Side-chain swaps in a nanobody designed against RelE

The target was the translation repressor RelE from Gallibacterium anatis.

Target sequence: MAKFNLNAKNSFKRDAKKNLDLFFTAEWLEVINCLVNRISMPDKYCDHQLKGKLKVFRKCHVRPDLLLVYSVNEKLKQIELIRLASHSDLF

Starting nanobody, numbered sequentially rather than by an antibody scheme: QVQLQESGGGLVQPGGSLRLSCAASGDTSNILRVGWYRQSPGKQRELVATILYDGITNHVYSVKGRFTISRENAKNAWYLQMNSLKPEDTGVYYCHALAIFTGHSWGQGTQVTVSS

Backbone model:
């Protein structure tokens, strides 16, 4: 059973410092488990693809007001964690 | 990093039009949002309009119907068409980009002066 590795971009690392409490929540662990095992997330996380030129990126709501932006490289079997920020900080 | 260069500012009479241009260079492939901001003497820089990566635009109420933000995908360029200009629109106009990996970038600004 193939598992994907996680990789945190520097942009995610900067965002993560502001959100350390998240990483000790069941919601975070559930999202990460889905990502590394290539399982669809439960609907409550509202996981979907960005549009247009940014189609390689996906976003989900790890909390109602906190978005994880990530990408999946199927060839390299990697999940790239890119941003962790509010909707207003990103959009 | 994204570098931004504004152009198209100038002197124009009330009721006139200008088109501002913003050219991006560097790592431009991952821009989430571009915006135009303006700053009048003695005031803080204020938002004028934004365009998202998916084409959705937003204009502040004071310019809605008069100004239009747009983009030229093939050239990494964005525009602010400014019609029906008023003296109140006078200021330095800045292009702003938010890129998904690298964050915020600002141009140097271009002066717009609307006077009778």

Every structure and binding effect described here was computed, and none was measured.

Trial 1. The swap I100L changed a binder residue in CDR3 that lay against target F57 and I82. It was predicted to be helpful, and the variant became the incumbent, the best design so far and the basis for further swaps. Leucine kept both hydrophobic contacts, and its backbone formed a hydrogen bond to target R83. Moving the side chain's branch point away from the main chain may have let the loop settle more comfortably.

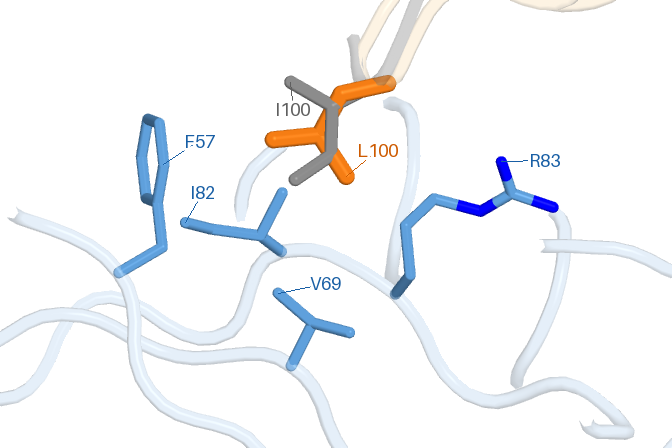
I100L beside target F57, V69, I82 and R83, with the old side chain in gray, the new one in orange and target residues in blue. These views use one predicted model apiece and draw its polar contacts as dashes; the text counts only contacts that most of the models share.

Trial 2. T28V in CDR1 was paired with F101Y in CDR3. T28 had no lasting contact with RelE, while F101 rested on target F57 and I82 and hydrogen-bonded through its backbone to target R14. The pair was predicted to be harmless but brought no gain, so the incumbent stayed. V28 remained uninvolved, and Y101 kept the old contacts while also reaching target K9. Either aromatic ring seemed to suit the site.

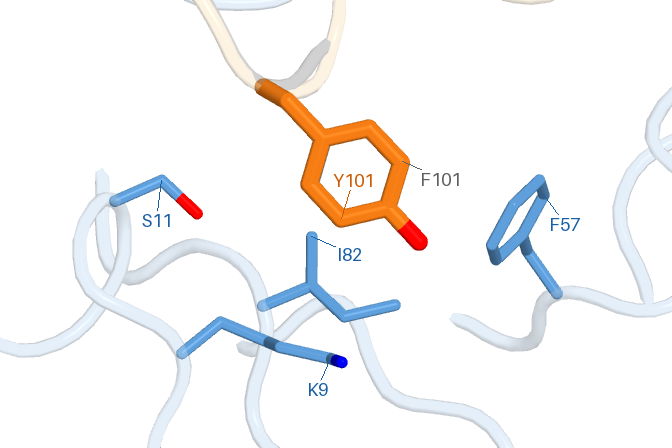
F101Y with target K9, S11, F57 and I82.

Trial 3. S29A removed the hydroxyl from a CDR1 residue that only grazed target L54. The predicted effect was neutral, and the swap was dropped. Alanine made the same faint contact, although binder Y53 lost touch with target L50. The hydroxyl probably contributed little at this edge of the interface.

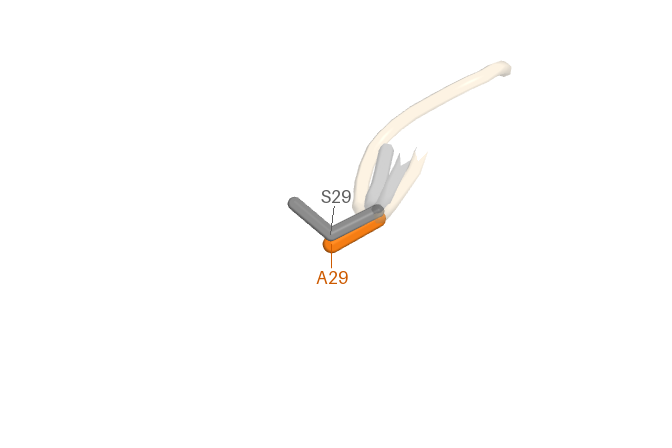
S29A, with no target residue near enough to be drawn.

Trial 4. L98K put a long, positively charged side chain in CDR3, where leucine had leaned on target L90. This was predicted to be helpful and entered the incumbent. Lysine traded the hydrophobic contact for a hydrogen bond to the backbone of target S88. Binder R33 lost its own bond to that backbone, and binder L32 gained contact with target F91. A flexible amine can reach the carbonyls of this helical stretch, though the benefit may equally have come from removing a poorly fitting leucine.

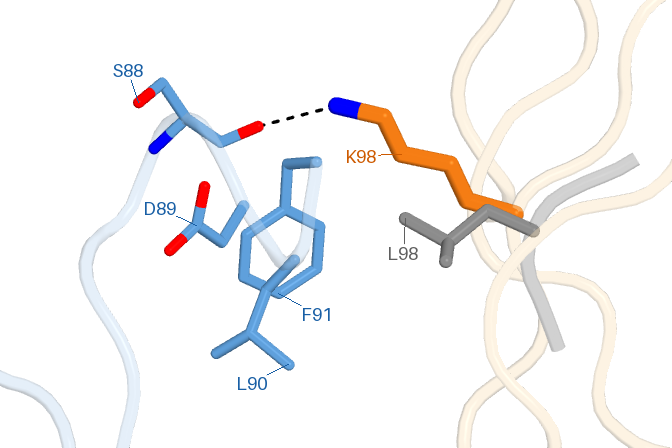
L98K with target S88, D89, L90 and F91.

Trial 5. L32F in CDR1 was combined with F101Y. In the incumbent, L32 sat against target L90 and F91, and F101 contacted target R14, F57 and I82. The combination was predicted to be very harmful and was discarded. Both new residues kept those partners, and Y101 added target K9. However, binder K98 lost its bond to target S88, and binder L100 lost its hold on target I82 and R83. Since F101Y had been tolerated in trial 2, the likelier cause was a bulky ring at position 32 displacing CDR3.

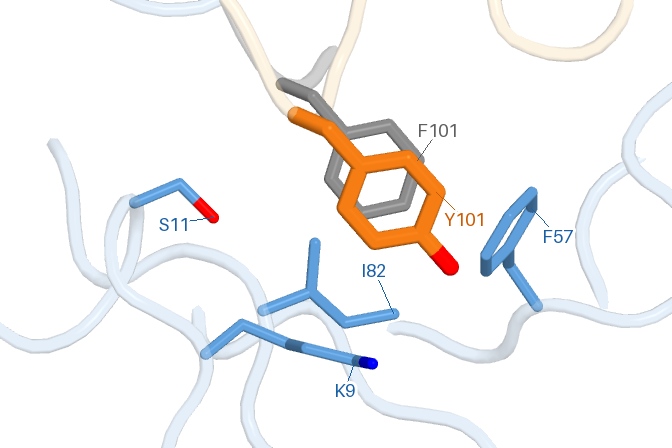
The F101Y swap among target K9, S11, F57 and I82.

Trial 6. N30H in CDR1 was made together with F101Y. N30 only brushed target L54 and F57, while F101 still met target R14, F57 and I82. Predicted to be helpful, both swaps passed into the incumbent. H30 settled against target F57, and Y101 again added target K9 to the existing contacts. Histidine's flat ring may have offered F57 a better surface than the small amide had, but N30H was never tried alone, so the gain belonged to the pair.

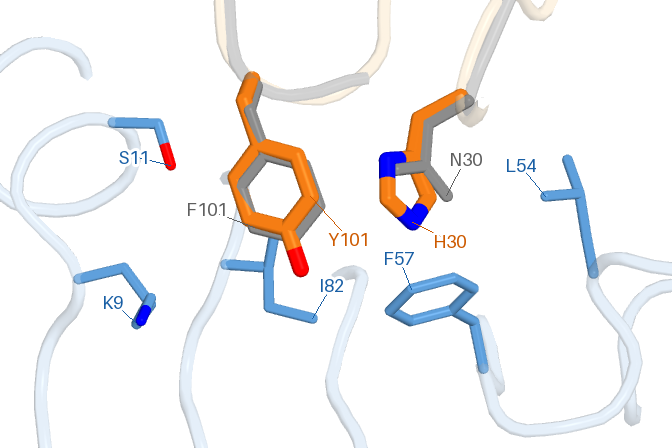
F101Y and N30H with target K9, S11, L54, F57 and I82.

Trial 7. R33K exchanged one positive residue for another in CDR1, where arginine lay against target F91. The swap was predicted to be harmful, and the incumbent kept R33. Lysine still touched F91 and even hydrogen-bonded to its backbone, so the contacts did not explain the loss. Arginine's flat guanidinium group may simply have fitted better beside an aromatic ring.

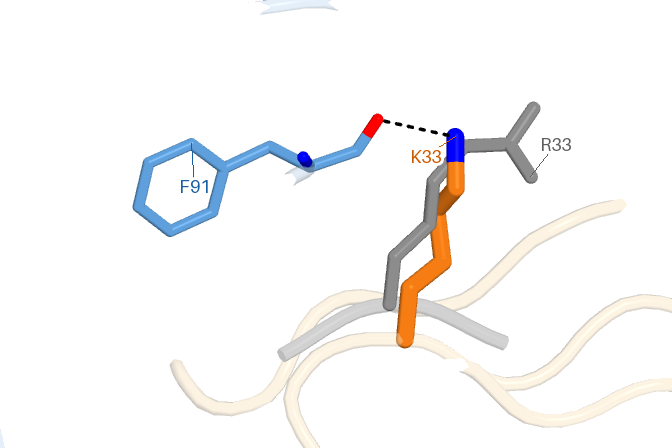
R33K next to target F91.

Trial 8. R33K was joined by T102A in CDR3. R33 rested on target F91, whereas T102 had no consistent partner. Together they were predicted to be harmful, and neither was kept. K33 behaved as before, and A102 lightly touched target R14 and R83. Binder Y101 gained target S11 but lost F57, and binder Y53 lost a hydrogen bond to the backbone of target K51. The lysine could have accounted for the result, with alanine failing to rescue it.

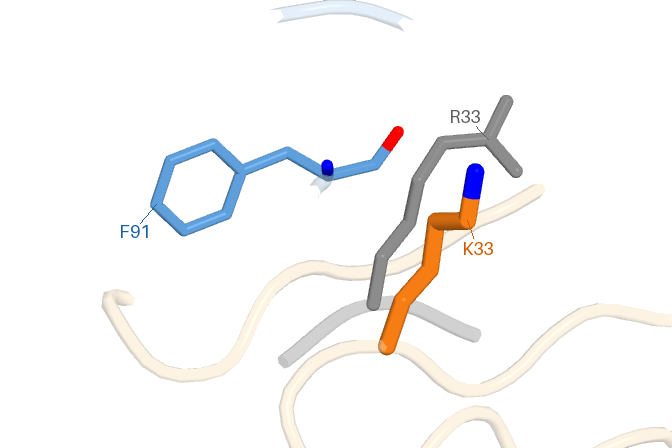
The R33K swap and target F91.

Trial 9. H104D placed a negative charge at a CDR3 position with no persistent target contact. It was predicted to be harmless, without improving on the incumbent, and was set aside. D104 likewise found no partner. Binder K98 exchanged a bond to the backbone of target F91 for one to that of D89, and the backbone of binder A99 bonded to target R83. These rearrangements appeared to balance out.

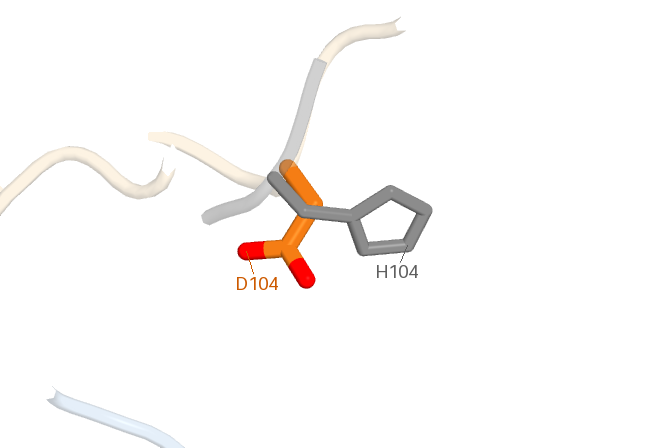
H104D, with no target residue within drawing range.

Trial 10. I31P introduced proline into CDR1, replacing an isoleucine that made no steady contact with RelE. The change was predicted to be harmful, so the incumbent stood. P31 only skimmed target L54, and the contacts gave no clear cause. Proline restricts the backbone and removes its amide hydrogen, which may have disfavored the loop shape needed by its neighbors.

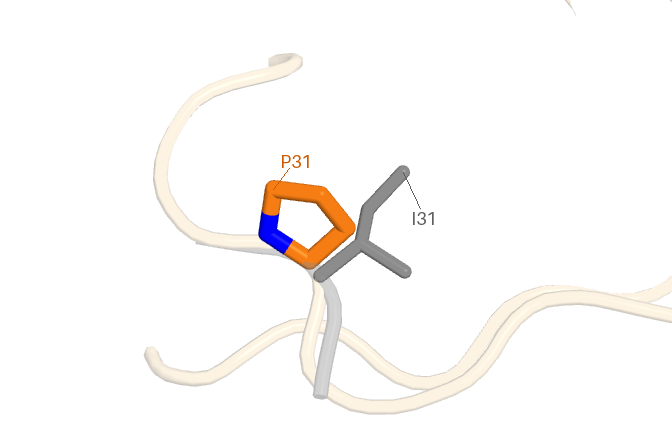
I31P, with no target residue close enough to appear.

Trial 11. L32M substituted an unbranched side chain for the leucine touching target L90 and F91. The prediction was neutral, and leucine was retained. Methionine stayed against target F91 and reached L54 in place of L90. A flexible hydrophobic residue of similar size could apparently trade one nonpolar neighbor for another at little cost.

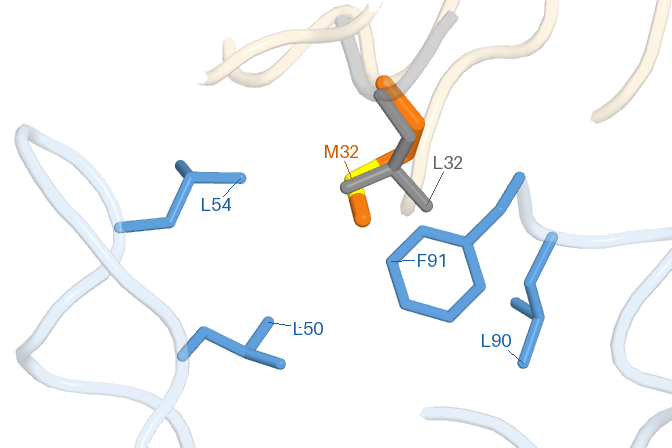
L32M with target L50, L54, L90 and F91.

Trial 12. S29D and I31V were made together in CDR1. S29 had glancing contacts with target K53 and L54, and I31 had no regular partner. The pair was predicted to be helpful and gave the new incumbent. D29 merely grazed target L54 and V31 stayed out of the interface, while the backbone of binder A99 gained a hydrogen bond to target R83. Direct contacts explained little. An acidic residue near a lysine-rich target loop might have helped, as might a shift in CDR1 shape, but neither swap was isolated.

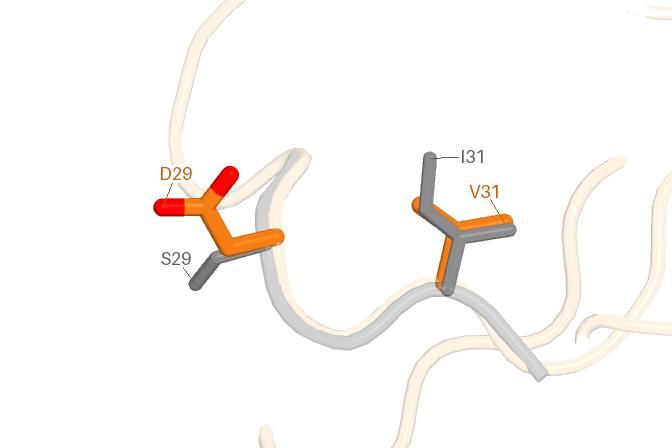
S29D and I31V, with no target residue near enough to show.

Trial 13. R33K and T102A were applied to this incumbent, in which R33 lay on target F91 and T102 brushed target R14. Once more they were predicted to be harmful and were dropped. K33 touched target F91 and bonded to its backbone, A102 grazed target R83, and binder K98 gained a bond to the backbone of target D89. In the binder's CDR2, L52 lost target F91, while Y53 and D54 lost their respective hydrogen bond and salt bridge to target K51. R33 may therefore have helped to keep CDR2 seated.

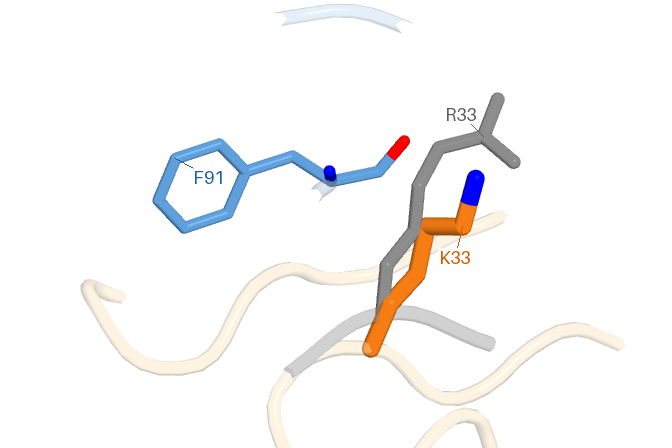
R33K alongside target F91.

Trial 14. R33K was coupled with K98V. Both old residues touched target F91, and K98 also lay along target L90 and bonded to the backbones of S88 and F91. This pairing was predicted to be harmful, leaving the incumbent in place. K33 kept target F91 and bonded to the S88 backbone, but V98 scarcely reached target D89 and L90. Binder L100 lost its bond to target R83, and binder H104 lost one to the backbone of target D89. Because R33K was unfavorable alone, valine's share was uncertain.

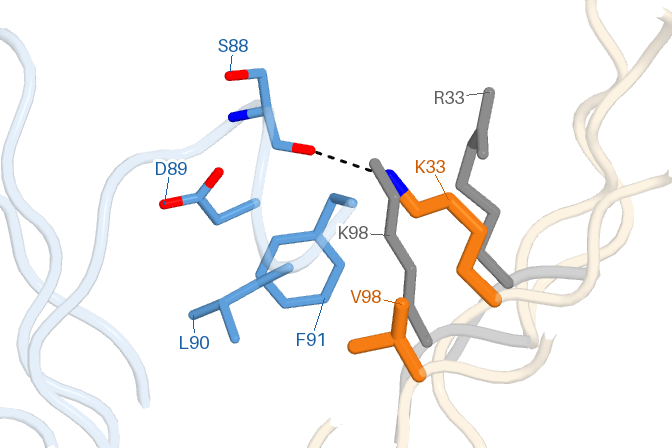
K98V and R33K with target S88, D89, L90 and F91.

Trial 15. R33Y was combined with Y53P in CDR2. R33 contacted target F91, while Y53 nestled among target L50, K51, L54 and F91 and bonded to the K51 backbone. The swaps were predicted to be severely harmful and were rejected. The binder could no longer be placed reliably on RelE, so no new contacts could be assigned. Losing the broad ring at position 53, constraining CDR2 and replacing the arginine could each have contributed.

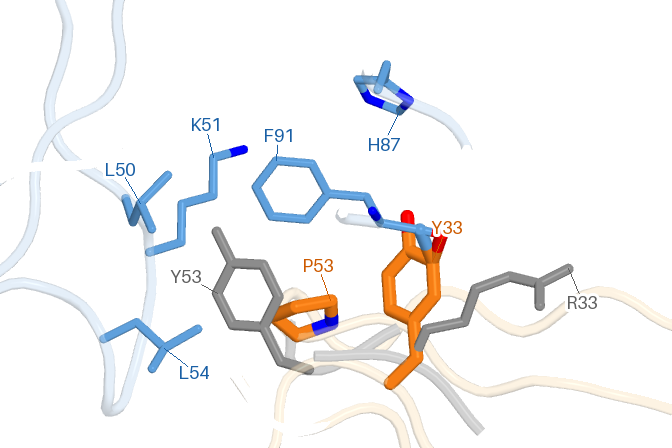
Y53P and R33Y with target L50, K51, L54, H87 and F91.

Trial 16. R33F put an aromatic ring in place of the arginine beside target F91. It was predicted to be very harmful, and the incumbent was unchanged. Phenylalanine still contacted F91, so no lost contact accounted for the size of the effect. Taken with R33K, the result suggested that this position needed arginine's combination of reach, charge and flatness, which neither an amine nor a nonpolar ring supplied.

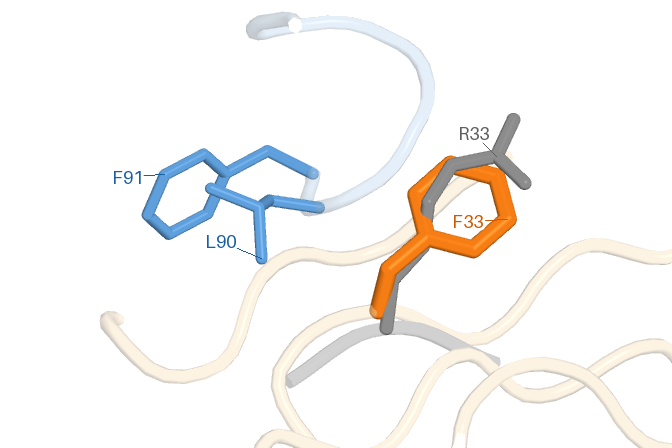
R33F with target L90 and F91.

Trial 17. A99R lengthened a CDR3 residue whose backbone bonded to target R83. Predicted to be harmful, it was not carried forward. R99 lost that bond and only brushed R83. Binder Y53 and D54 also lost their polar links to target K51, and binder K98 came away from target L90. A large positive side chain near a target arginine may have hindered close approach through crowding or repulsion.

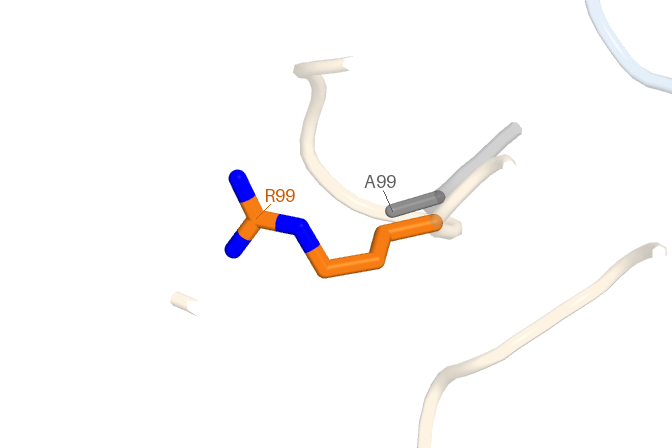
A99R, with no target residue lying close enough to be drawn.

Trial 18. K98V was paired with T102A. K98 bonded to the backbones of target S88 and F91 and lay against L90 and F91, while T102 grazed target R14. The pair was predicted to be harmless but no better, so the incumbent remained. V98 rested on target L90, and A102 kept the faint R14 contact. Binder L100 and H104 lost the same bonds as in trial 14, but binder R33 picked up the backbone of target S88. Arginine may thus have covered for the missing lysine, although an effect of T102A could not be excluded.

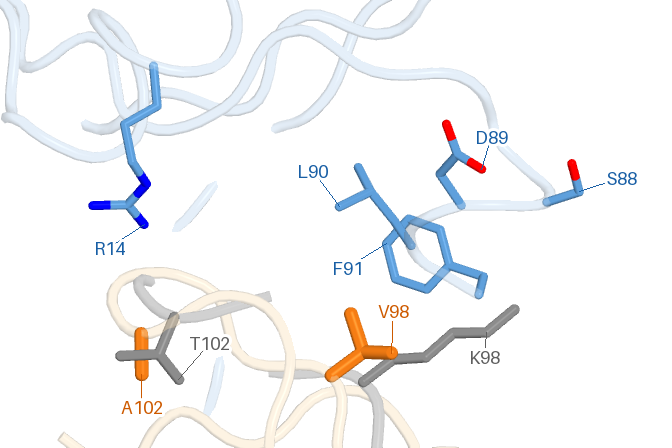
K98V and T102A with target R14, S88, D89, L90 and F91.

Trial 19. L32T and K98R changed two residues that both lay against target L90 and F91, with K98 also bonding to the backbones of target S88 and F91. The combination was predicted to be harmful and was not adopted. T32 touched target F91 and bonded to the L90 backbone, and R98 preserved lysine's hydrogen bonds, but neither retained the packing against L90. Binder Y53 and D54 lost their polar links to target K51, and binder L100 lost target I82. Poorer hydrophobic coverage was a plausible cause, though the two swaps could not be separated.

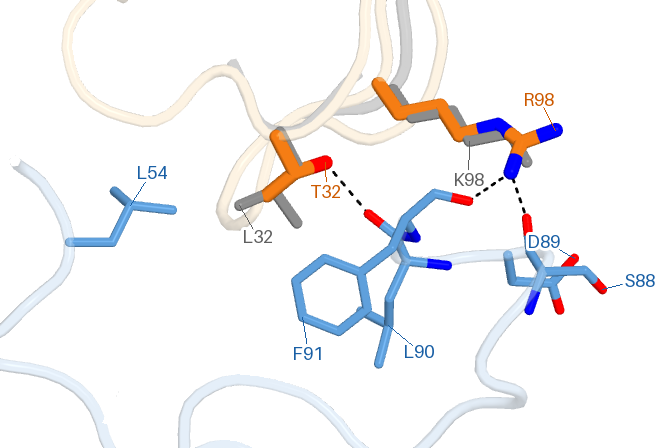
K98R and L32T with target L54, S88, D89, L90 and F91.

The best design overall was the incumbent from trial 12, carrying S29D, N30H, I31V, L98K, I100L and F101Y. It was predicted to bind far better than the starting nanobody, with moderate confidence in the modelled interface.

Final sequence: QVQLQESGGGLVQPGGSLRLSCAASGDTDHVLRVGWYRQSPGKQRELVATILYDGITNHVYSVKGRFTISRENAKNAWYLQMNSLKPEDTGVYYCHAKALYTGHSWGQGTQVTVSS

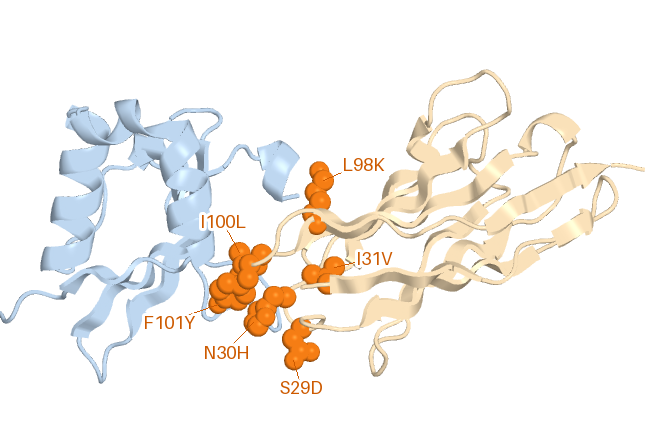
The whole final complex, with the target in pale blue, the binder in pale orange and the side chains that differ from the start as orange spheres.

The predictions favored a binder that covered two hydrophobic areas of RelE and hydrogen-bonded around them. At target F57, V69 and I82, they preferred leucine to isoleucine at binder position 100, with an aromatic ring at 101 and, in combination with Y101, histidine at 30. The backbone of binder residues 99 to 101 bonded to target R83 and R14, and a small alanine suited position 99.

Around target L90 and F91, the predictions favored a medium-sized hydrophobic residue at binder position 32 and, most consistently, arginine at 33. Lysine at 98 reached the target backbone, although valine was tolerated alongside T102A. In CDR2, binder L52 and Y53 helped cover target F91, Y53 also spanned target L50, K51 and L54, and the acidic binder D54 paired with target K51. At the binder's rim, D29 and V31 were favored as a pair, and position 104 tolerated aspartate.

The predictions argued against replacing binder R33, placing proline at 31 or putting arginine at 99. Less directly, through paired swaps, they also disfavored proline at 53 and phenylalanine or threonine at 32. An added hydrogen bond was not enough to improve predicted binding, and the favored designs kept both hydrophobic areas covered while leaving the neighboring loops seated.